Mutating a minibinder against Kbp

The target is the potassium binding protein Kbp from Alphaproteobacteria.

Target sequence: MSIFKFAKTKGKELIAERDRVAERAIRKEVDDLGLGEGLGNDFKVAVDGSKVTVSGKVPDQATKEKIILAAGNVGGIGEVEDAMKARKSGADAVFYTVKSGDTLSKIAKRFLGNAMAYPDIFEANTPMLTHPDKIYPGQVLRIPGAQAKA

Starting binder: GEESPLAQALEEFFKEYDSALLEMSEEIEAGEAEGETPETEKKAAKVLKKKVKEAKKIKDRLLKKKQ

Predicted starting complex, target first:
């Protein structure tokens, strides 16, 4: 085997290792965030480049949505494919991408009609959010209780 | 806003690991295209050793930051 052929084979091994390491790290983050309770034995995180696919049974809609946020708010991940099934269904939250100049209070006033409701948004994004003032442009938040009125 | 420590570590991991692999791939392919001579084979071996070691260090940093 030439050194060039050997190096190419090693490169393919390293590419596969990259995705497996990322899968392990994301799954551990899900567990560390306390989102691992009630996951089915079929629950799986699969990484392919910048895409994460999350699949399997989860206990409820809120857990499903928090897992999507946890995986999707990681730098280097450009897409999250949701293939999870919630055992207890629920209403979908509104997802909002933070813009420059936003605060949770402004977002609460806009989506919930009351700036003082910002703690509800904070709690809906716990534990991914550590402090109500620490949000950043491009971050995706779930807005609980928001009504998409047409 | 501040990302979580794991999110920051994964971002750094993806950026550094992918860069190391791309650089390795480009240098190996360029060396092969120059022809398989003792000089290009020696250079390829050096690139491979360096990049494999670099990739391992990047991986180890991510795994240590988890706990």
């Amino acid at each position: 085997m030439s050194i060039f052929k050997f190096a190419k084979t090693k490169g393919k091994e390293l590419i596969a290792e990259r995705d497996r390491v990322a899968e392990r790290a994301i799954r551990k983050e899900v567990d560390d965030l306390g989102l691992g309770e009630g996951l089915g034995n079929d629950f799986k995180v699969a990484v392919d480049g910048s895409k994460v696919t999350v699949s399997g049974k989860v206990p409820d809609q809120a857990t499903k949505e928090k897992i999507i946020l946890a995986a999707g708010n990681v730098g280097g991940i450009g897409e999250v494919e949701d293939a999870m099934k919630a055992r207890k269904s629920g209403a979908d939250a509104v997802f909002y991408t933070v813009k420059s100049g936003d605060t949770l209070s402004k977002i609460a006033k806009r989506f919930l009609g009351n700036a003082m409701a910002y703690p509800d948004i904070f709690e809906a994004n716990t534990p991914m959010l550590t402090h109500p003032d620490k949000i950043y442009p491009g971050q995706v938040l779930r807005i609980p209780g928001a009504q998409a009125k047409a | 806003g501040e990302e979580s420590p794991l999110a920051q570590a994964l971002e750094e991991f993806f950026k550094e690991y992918d860069s190391a692999l791309l650089e390795m791939s480009e240098e190996i392919e360029a060396g092969e295209a120059e022809g398989e001579t003792p000089e290009t084979e020696k250079k390829a071996a050096k690139v491979l050793k360096k990049k494999v070691k670099e990739a391992k260090k990047i991986k180890d940093r991510l795994l240590k930051k988890k706990q």

The structures and binding outcomes described here are all predictions, with no measurements behind them.

Round 1. Problem: Binder I28, on helix 1, rests against target F4 and A7. What does I28->W do? Solution: Predicted binding is far weaker, and the starting design remains the running best. No reliable placement emerges for the binder, perhaps because tryptophan is too large for this space.

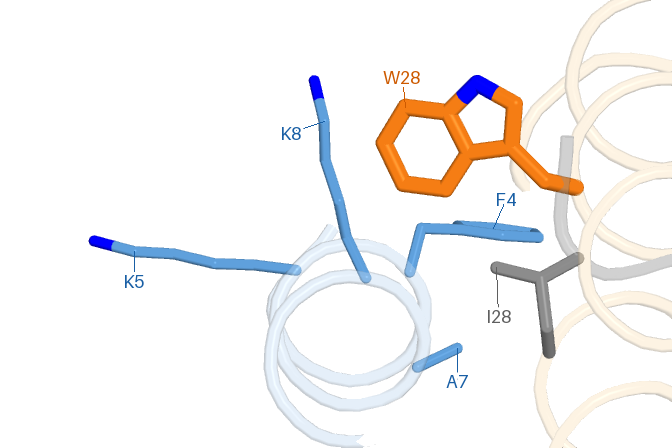
I28->W near target F4, A7 and K8, with the old side chain gray, the new one orange and target residues blue. Only one of the repeated predictions is pictured each time, with dashes for its possible hydrogen bonds; the text follows the consensus of the predictions, so the two can differ.

Round 2. Problem: Binder F14 sits among target R18, A22, G76 and I77, while binder T40, on helix 2, grazes target F4. How does F14->Q + T40->M fare? Solution: Computed binding goes down sharply, leaving the complex uncertain. A polar amide may suit that largely nonpolar patch poorly, though either mutation could be responsible.

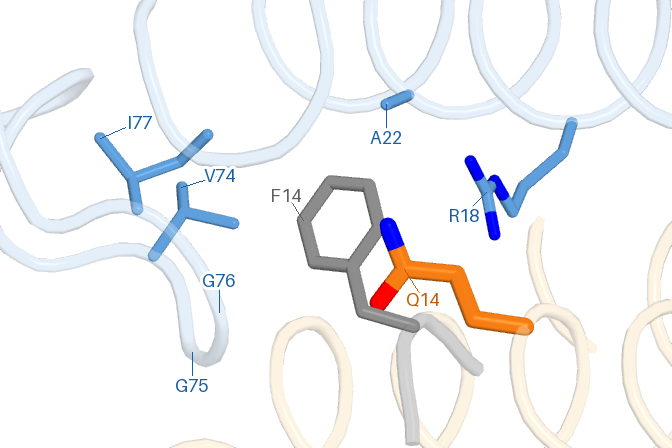
F14->Q among target R18, A22, G76 and I77.

Round 3. Problem: What about F14->L alone, at the same patch of target R18, A22, G76 and I77? Solution: Predicted affinity decreases greatly, and no dependable bound structure results. Leucine is hydrophobic too, so in this background the ring's size or shape seems to matter.

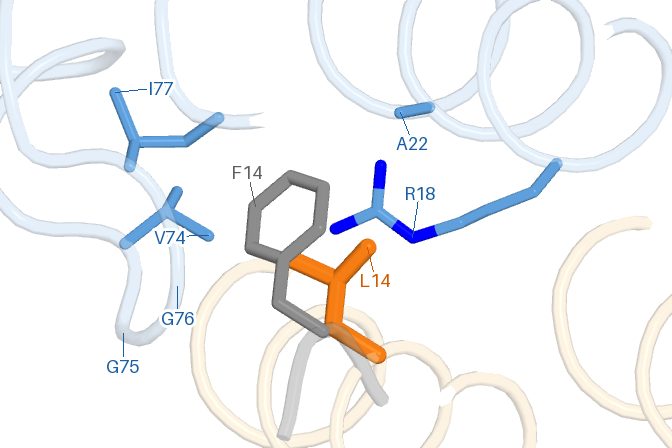
F14->L among target R18, A22, G76 and I77.

Round 4. Problem: Binder D18, on helix 1, forms a salt bridge with target R18. What follows from D18->A? Solution: The modelled interface deteriorates badly, and the binder's position becomes unclear. Alanine cannot pair with arginine's positive charge, which probably accounts for the loss.

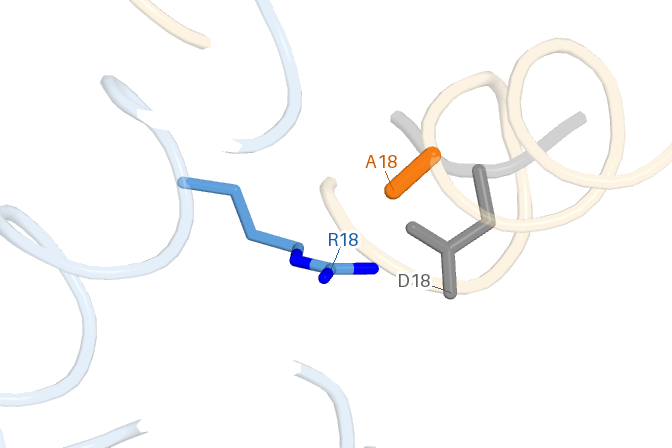
D18->A beside target R18.

Round 5. Problem: Early in helix 1, binder A7 touches target V74 and binder E11 touches target G75. How does A7->F + E11->Y compare with the running best? Solution: Predicted binding is much weaker, with no trustworthy arrangement of the two chains. One or both rings may crowd this target loop.

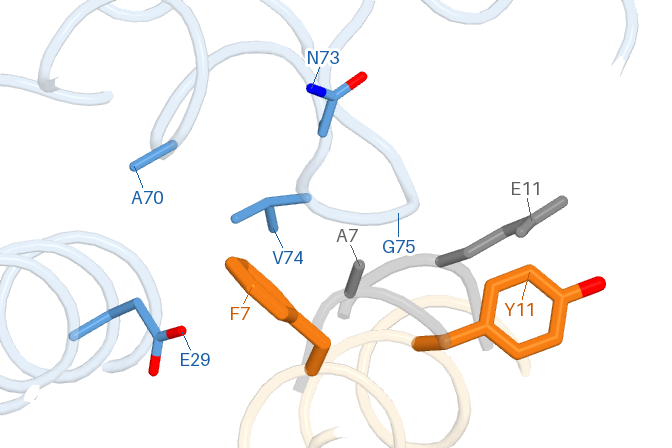
A7->F + E11->Y near target N73, V74 and G75.

Round 6. Problem: Binder E3, in the opening loop, lies against target Y136, and binder E11 against target G75. What happens with E3->Q + E11->D? Solution: Predicted affinity increases, making this the running best. Binder Q3 and D11 hydrogen-bond to the backbone of target N73 and G75, respectively. Binder S4 gains a hydrogen bond to target E29, and binder L6 and K66 make new contacts with target K28. Compact polar groups plausibly suit the loop's exposed backbone, but neither mutation can be credited alone.

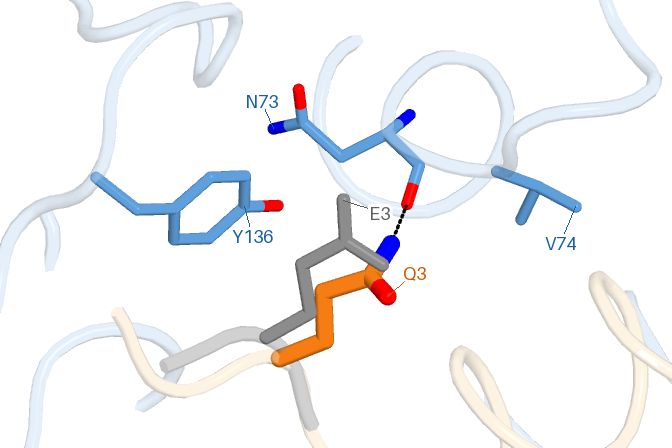
E3->Q near target N73, V74 and Y136.

Round 7. Problem: Binder F13 covers target R18 and V21, while binder L63 brushes target V21 and R24. Where does F13->V + L63->I lead? Solution: Computed binding goes down steeply, and the binder cannot be placed with confidence. Valine may leave a gap where the ring was, and both new residues branch near the backbone, which helices tend to dislike.

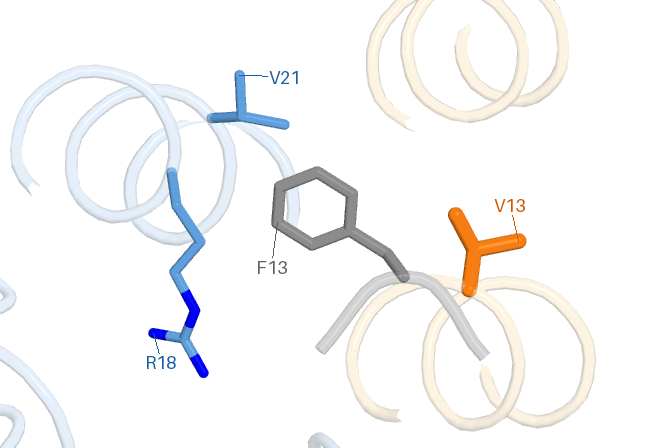
F13->V beside target R18 and V21.

Round 8. Problem: Binder I28 contacts target F4 and A7, and binder L63 only just reaches target V21 and R24. What comes of I28->V + L63->F? Solution: Predicted binding is about the same, so the running best stays. Binder V28 keeps both partners and binder F63 settles against target V21, R24 and A25, but binder K66 loses target K28. The gains and losses may cancel.

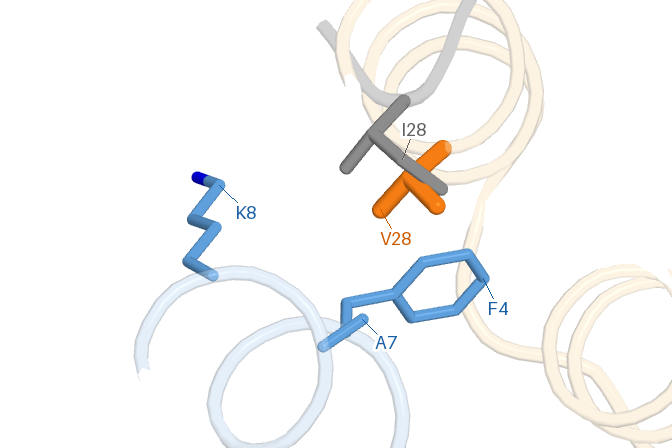
I28->V near target F4, A7 and K8.

Round 9. Problem: On helix 2, binder A44 meets target I3 and F4, and binder A45 meets target I3. What is the effect of A44->W + A45->L? Solution: The modelled interface deteriorates severely, and no convincing complex forms. The alanines probably allow a close approach that the added bulk prevents.

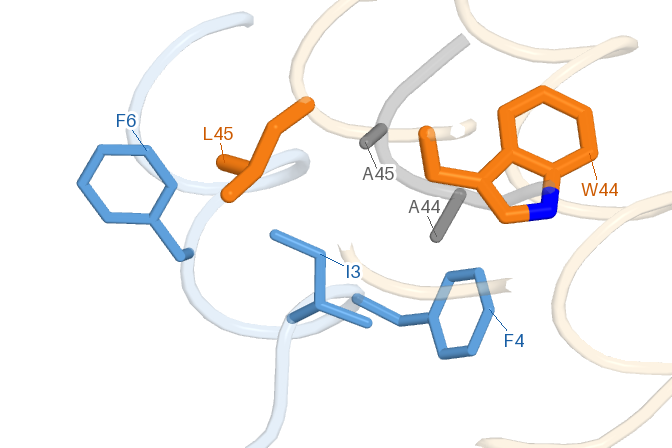
A44->W + A45->L near target I3, F4 and F6.

Round 10. Problem: Binder S4 hydrogen-bonds to target E29, and binder A44 faces target I3 and F4. How does S4->A + A44->L turn out? Solution: Predicted affinity decreases. Binder A4 has no lasting contact, and although binder L44 also reaches target A7, binder I28 loses target F4 and binder Q3 loses its bond to target N73. The missing hydroxyl, the rearranged packing or both may be at fault.

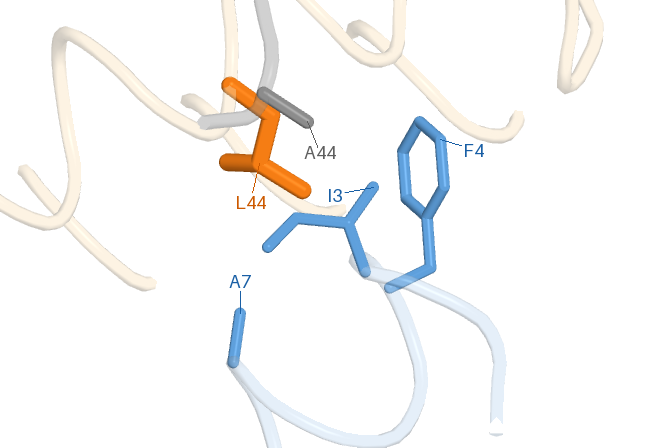
A44->L near target I3, F4 and A7.

Round 11. Problem: Binder E36, between the helices, leans on target F4, while binder L48 contacts target F6, A7 and K10. What does E36->A + L48->I bring? Solution: Computed binding holds roughly level, and neither mutation is kept. Binder A36 hardly reaches target F4, binder I48 trades target K10 for I3, and binder K66 loses its hydrogen bond to target K28. Similar hydrophobic packing appears to suffice.

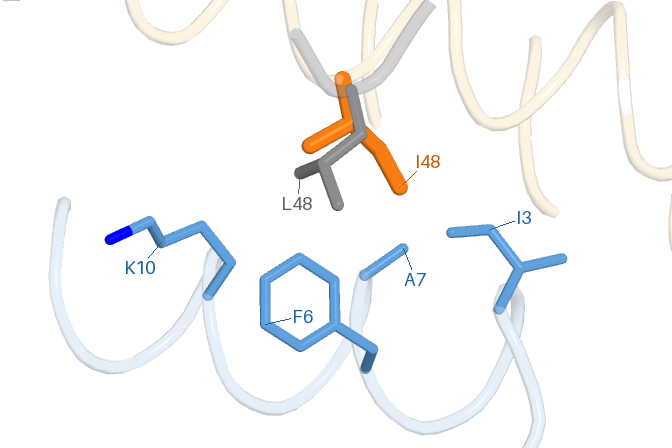
L48->I among target I3, F6, A7 and K10.

Round 12. Problem: Binder L10 nestles against target A25 and V74; binder E32 touches target F4 and forms a salt bridge with target K8. What about L10->I + E32->W? Solution: Predicted binding is far weaker. Binder I10 adds target I26 and binder W32 lies on target F4 and K5, but the salt bridge disappears. Binder D18 and K66 also lose contacts. The broken charge pair is a plausible cause, though it is not tested alone.

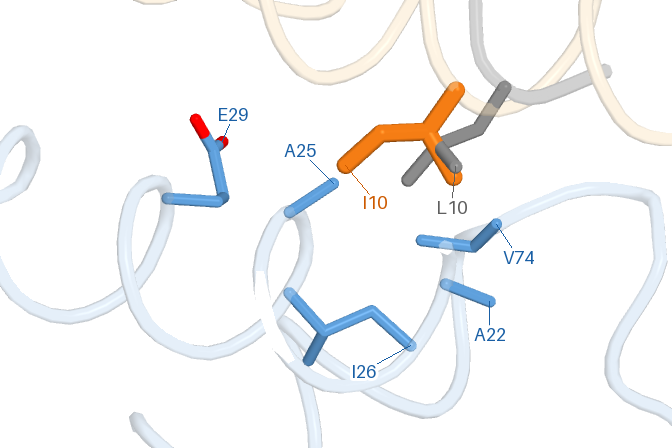
L10->I near target A25, I26 and V74.

Round 13. Problem: Binder T40 skims target F4, and binder A45 sits against target I3. How does T40->F + A45->I fare? Solution: Predicted affinity decreases sharply, with no well-defined binding position. As in round 9, larger side chains early in helix 2 may hold the target away.

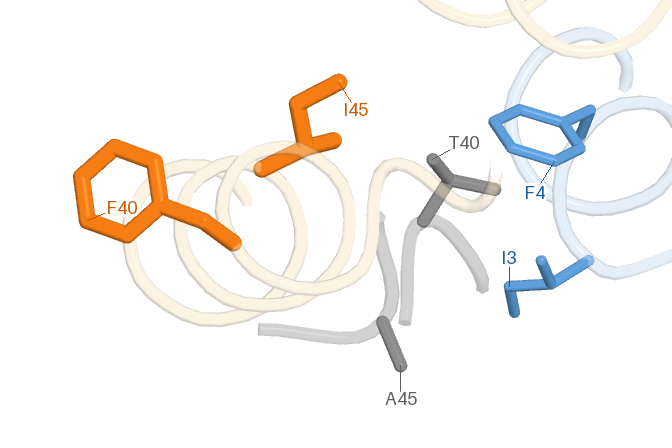
T40->F + A45->I laid onto the earlier design's pose, near target I3 and F4.

Round 14. Problem: Binder K66, late in helix 2, contacts target A25 and K28, with its charge close to target R24. What does K66->M do? Solution: Computed binding goes up greatly, and this becomes the running best. Binder M66 lies along target R24, A25 and K28 and keeps the backbone hydrogen bond to K28. Binder L10 gains target A22 and I26, and binder L62 gains target V21, while binder D18 loses its packing against target R18. Methionine likely removes charge repulsion while retaining a long side chain for packing.

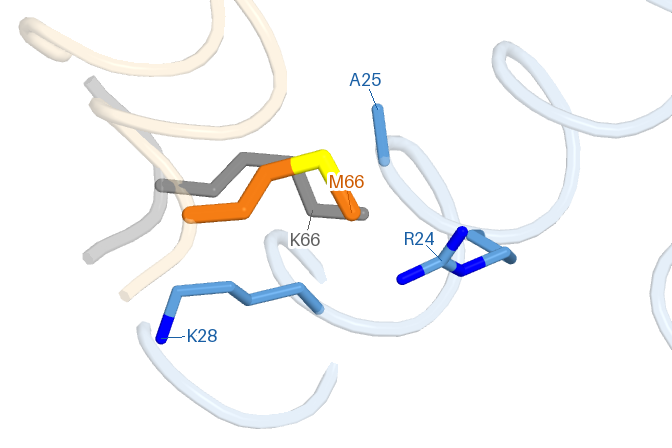
K66->M beside target R24, A25 and K28.

Round 15. Problem: Binder E2, in the opening loop, hydrogen-bonds to target T130 and touches target K134; binder F14 contacts target R18, A22, V74, G76 and I77. What follows from E2->P + F14->L? Solution: The modelled interface improves, and both mutations join the running best. Binder P2 only grazes target N73 and Y136, and binder L14 retains target R18, G76 and I77. Binder Q3 leaves target N73 to touch target L129 and hydrogen-bond to target T130. Since F14->L alone is costly in round 3, the repositioned loop or the intervening mutations may make leucine acceptable.

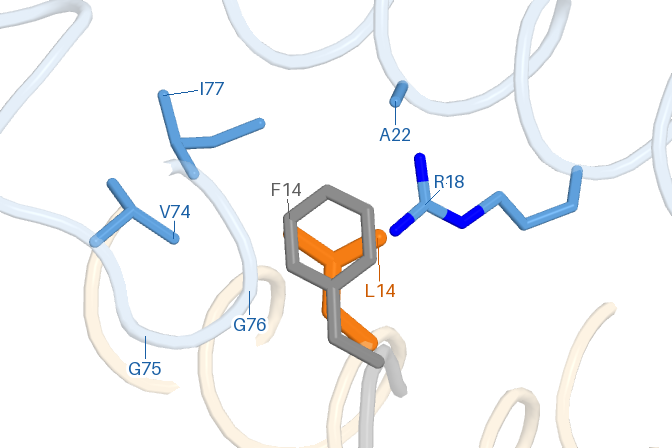
F14->L near target R18, A22, V74, G76 and I77.

Round 16. Problem: Binder Y17 rests on target L14 and R18 and hydrogen-bonds to that leucine's backbone; binder L62 touches target V21. What happens with Y17->Q + L62->R? Solution: Predicted binding is much weaker, and no secure placement remains. Glutamine probably lacks tyrosine's reach and surface, while arginine may bring unwelcome charge to a nonpolar contact.

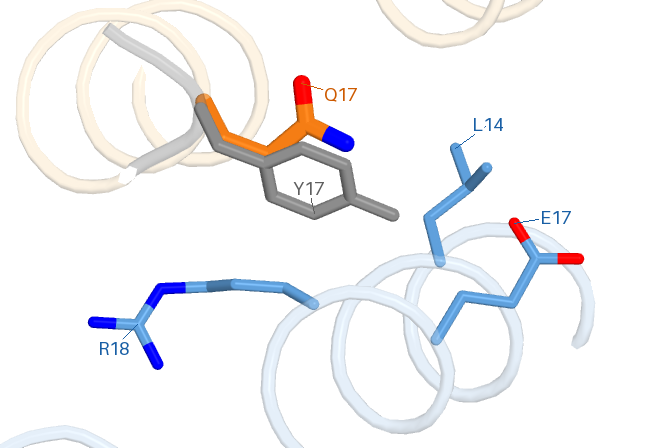
Y17->Q near target L14, E17 and R18.

The best design overall comes from round 15. It carries E2->P + E3->Q + E11->D + F14->L + K66->M, with a confidently modelled interface and far stronger predicted binding than the start.

Final binder: GPQSPLAQALDEFLKEYDSALLEMSEEIEAGEAEGETPETEKKAAKVLKKKVKEAKKIKDRLLKKMQ

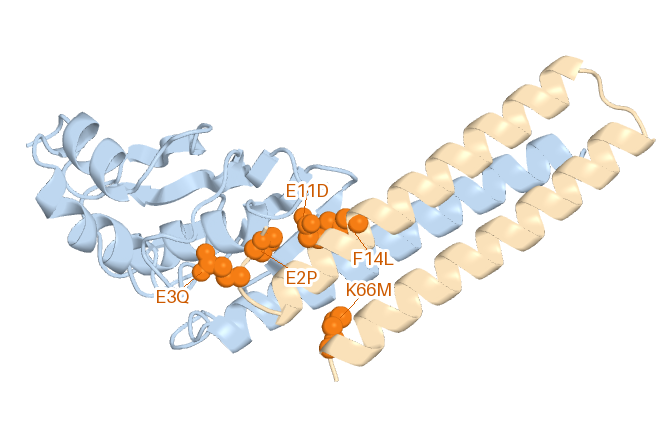
The final complex, with the target pale blue, the binder pale orange and side chains that differ from the start as orange spheres.

What does Kbp want from a binder? The predictions favor a hydrophobic face built from binder L10, F13, Y17, L21 and position 14, where leucine serves only in the later background. They also favor acidic binder D18 and, less certainly, E32 opposite target R18 and K8. Polar binder Q3, S4 and D11 supply hydrogen bonds to the target's loops and its E29, and uncharged binder M66 suits the stretch between target R24 and K28.

Near target I3, F4 and A7, the predictions favor alanines at binder 44 and 45 and medium-sized aliphatic side chains at binder 28 and 48. They argue against extra bulk there, paired aromatic rings at binder 7 and 11, broken salt bridges, and positive charge beside target R24.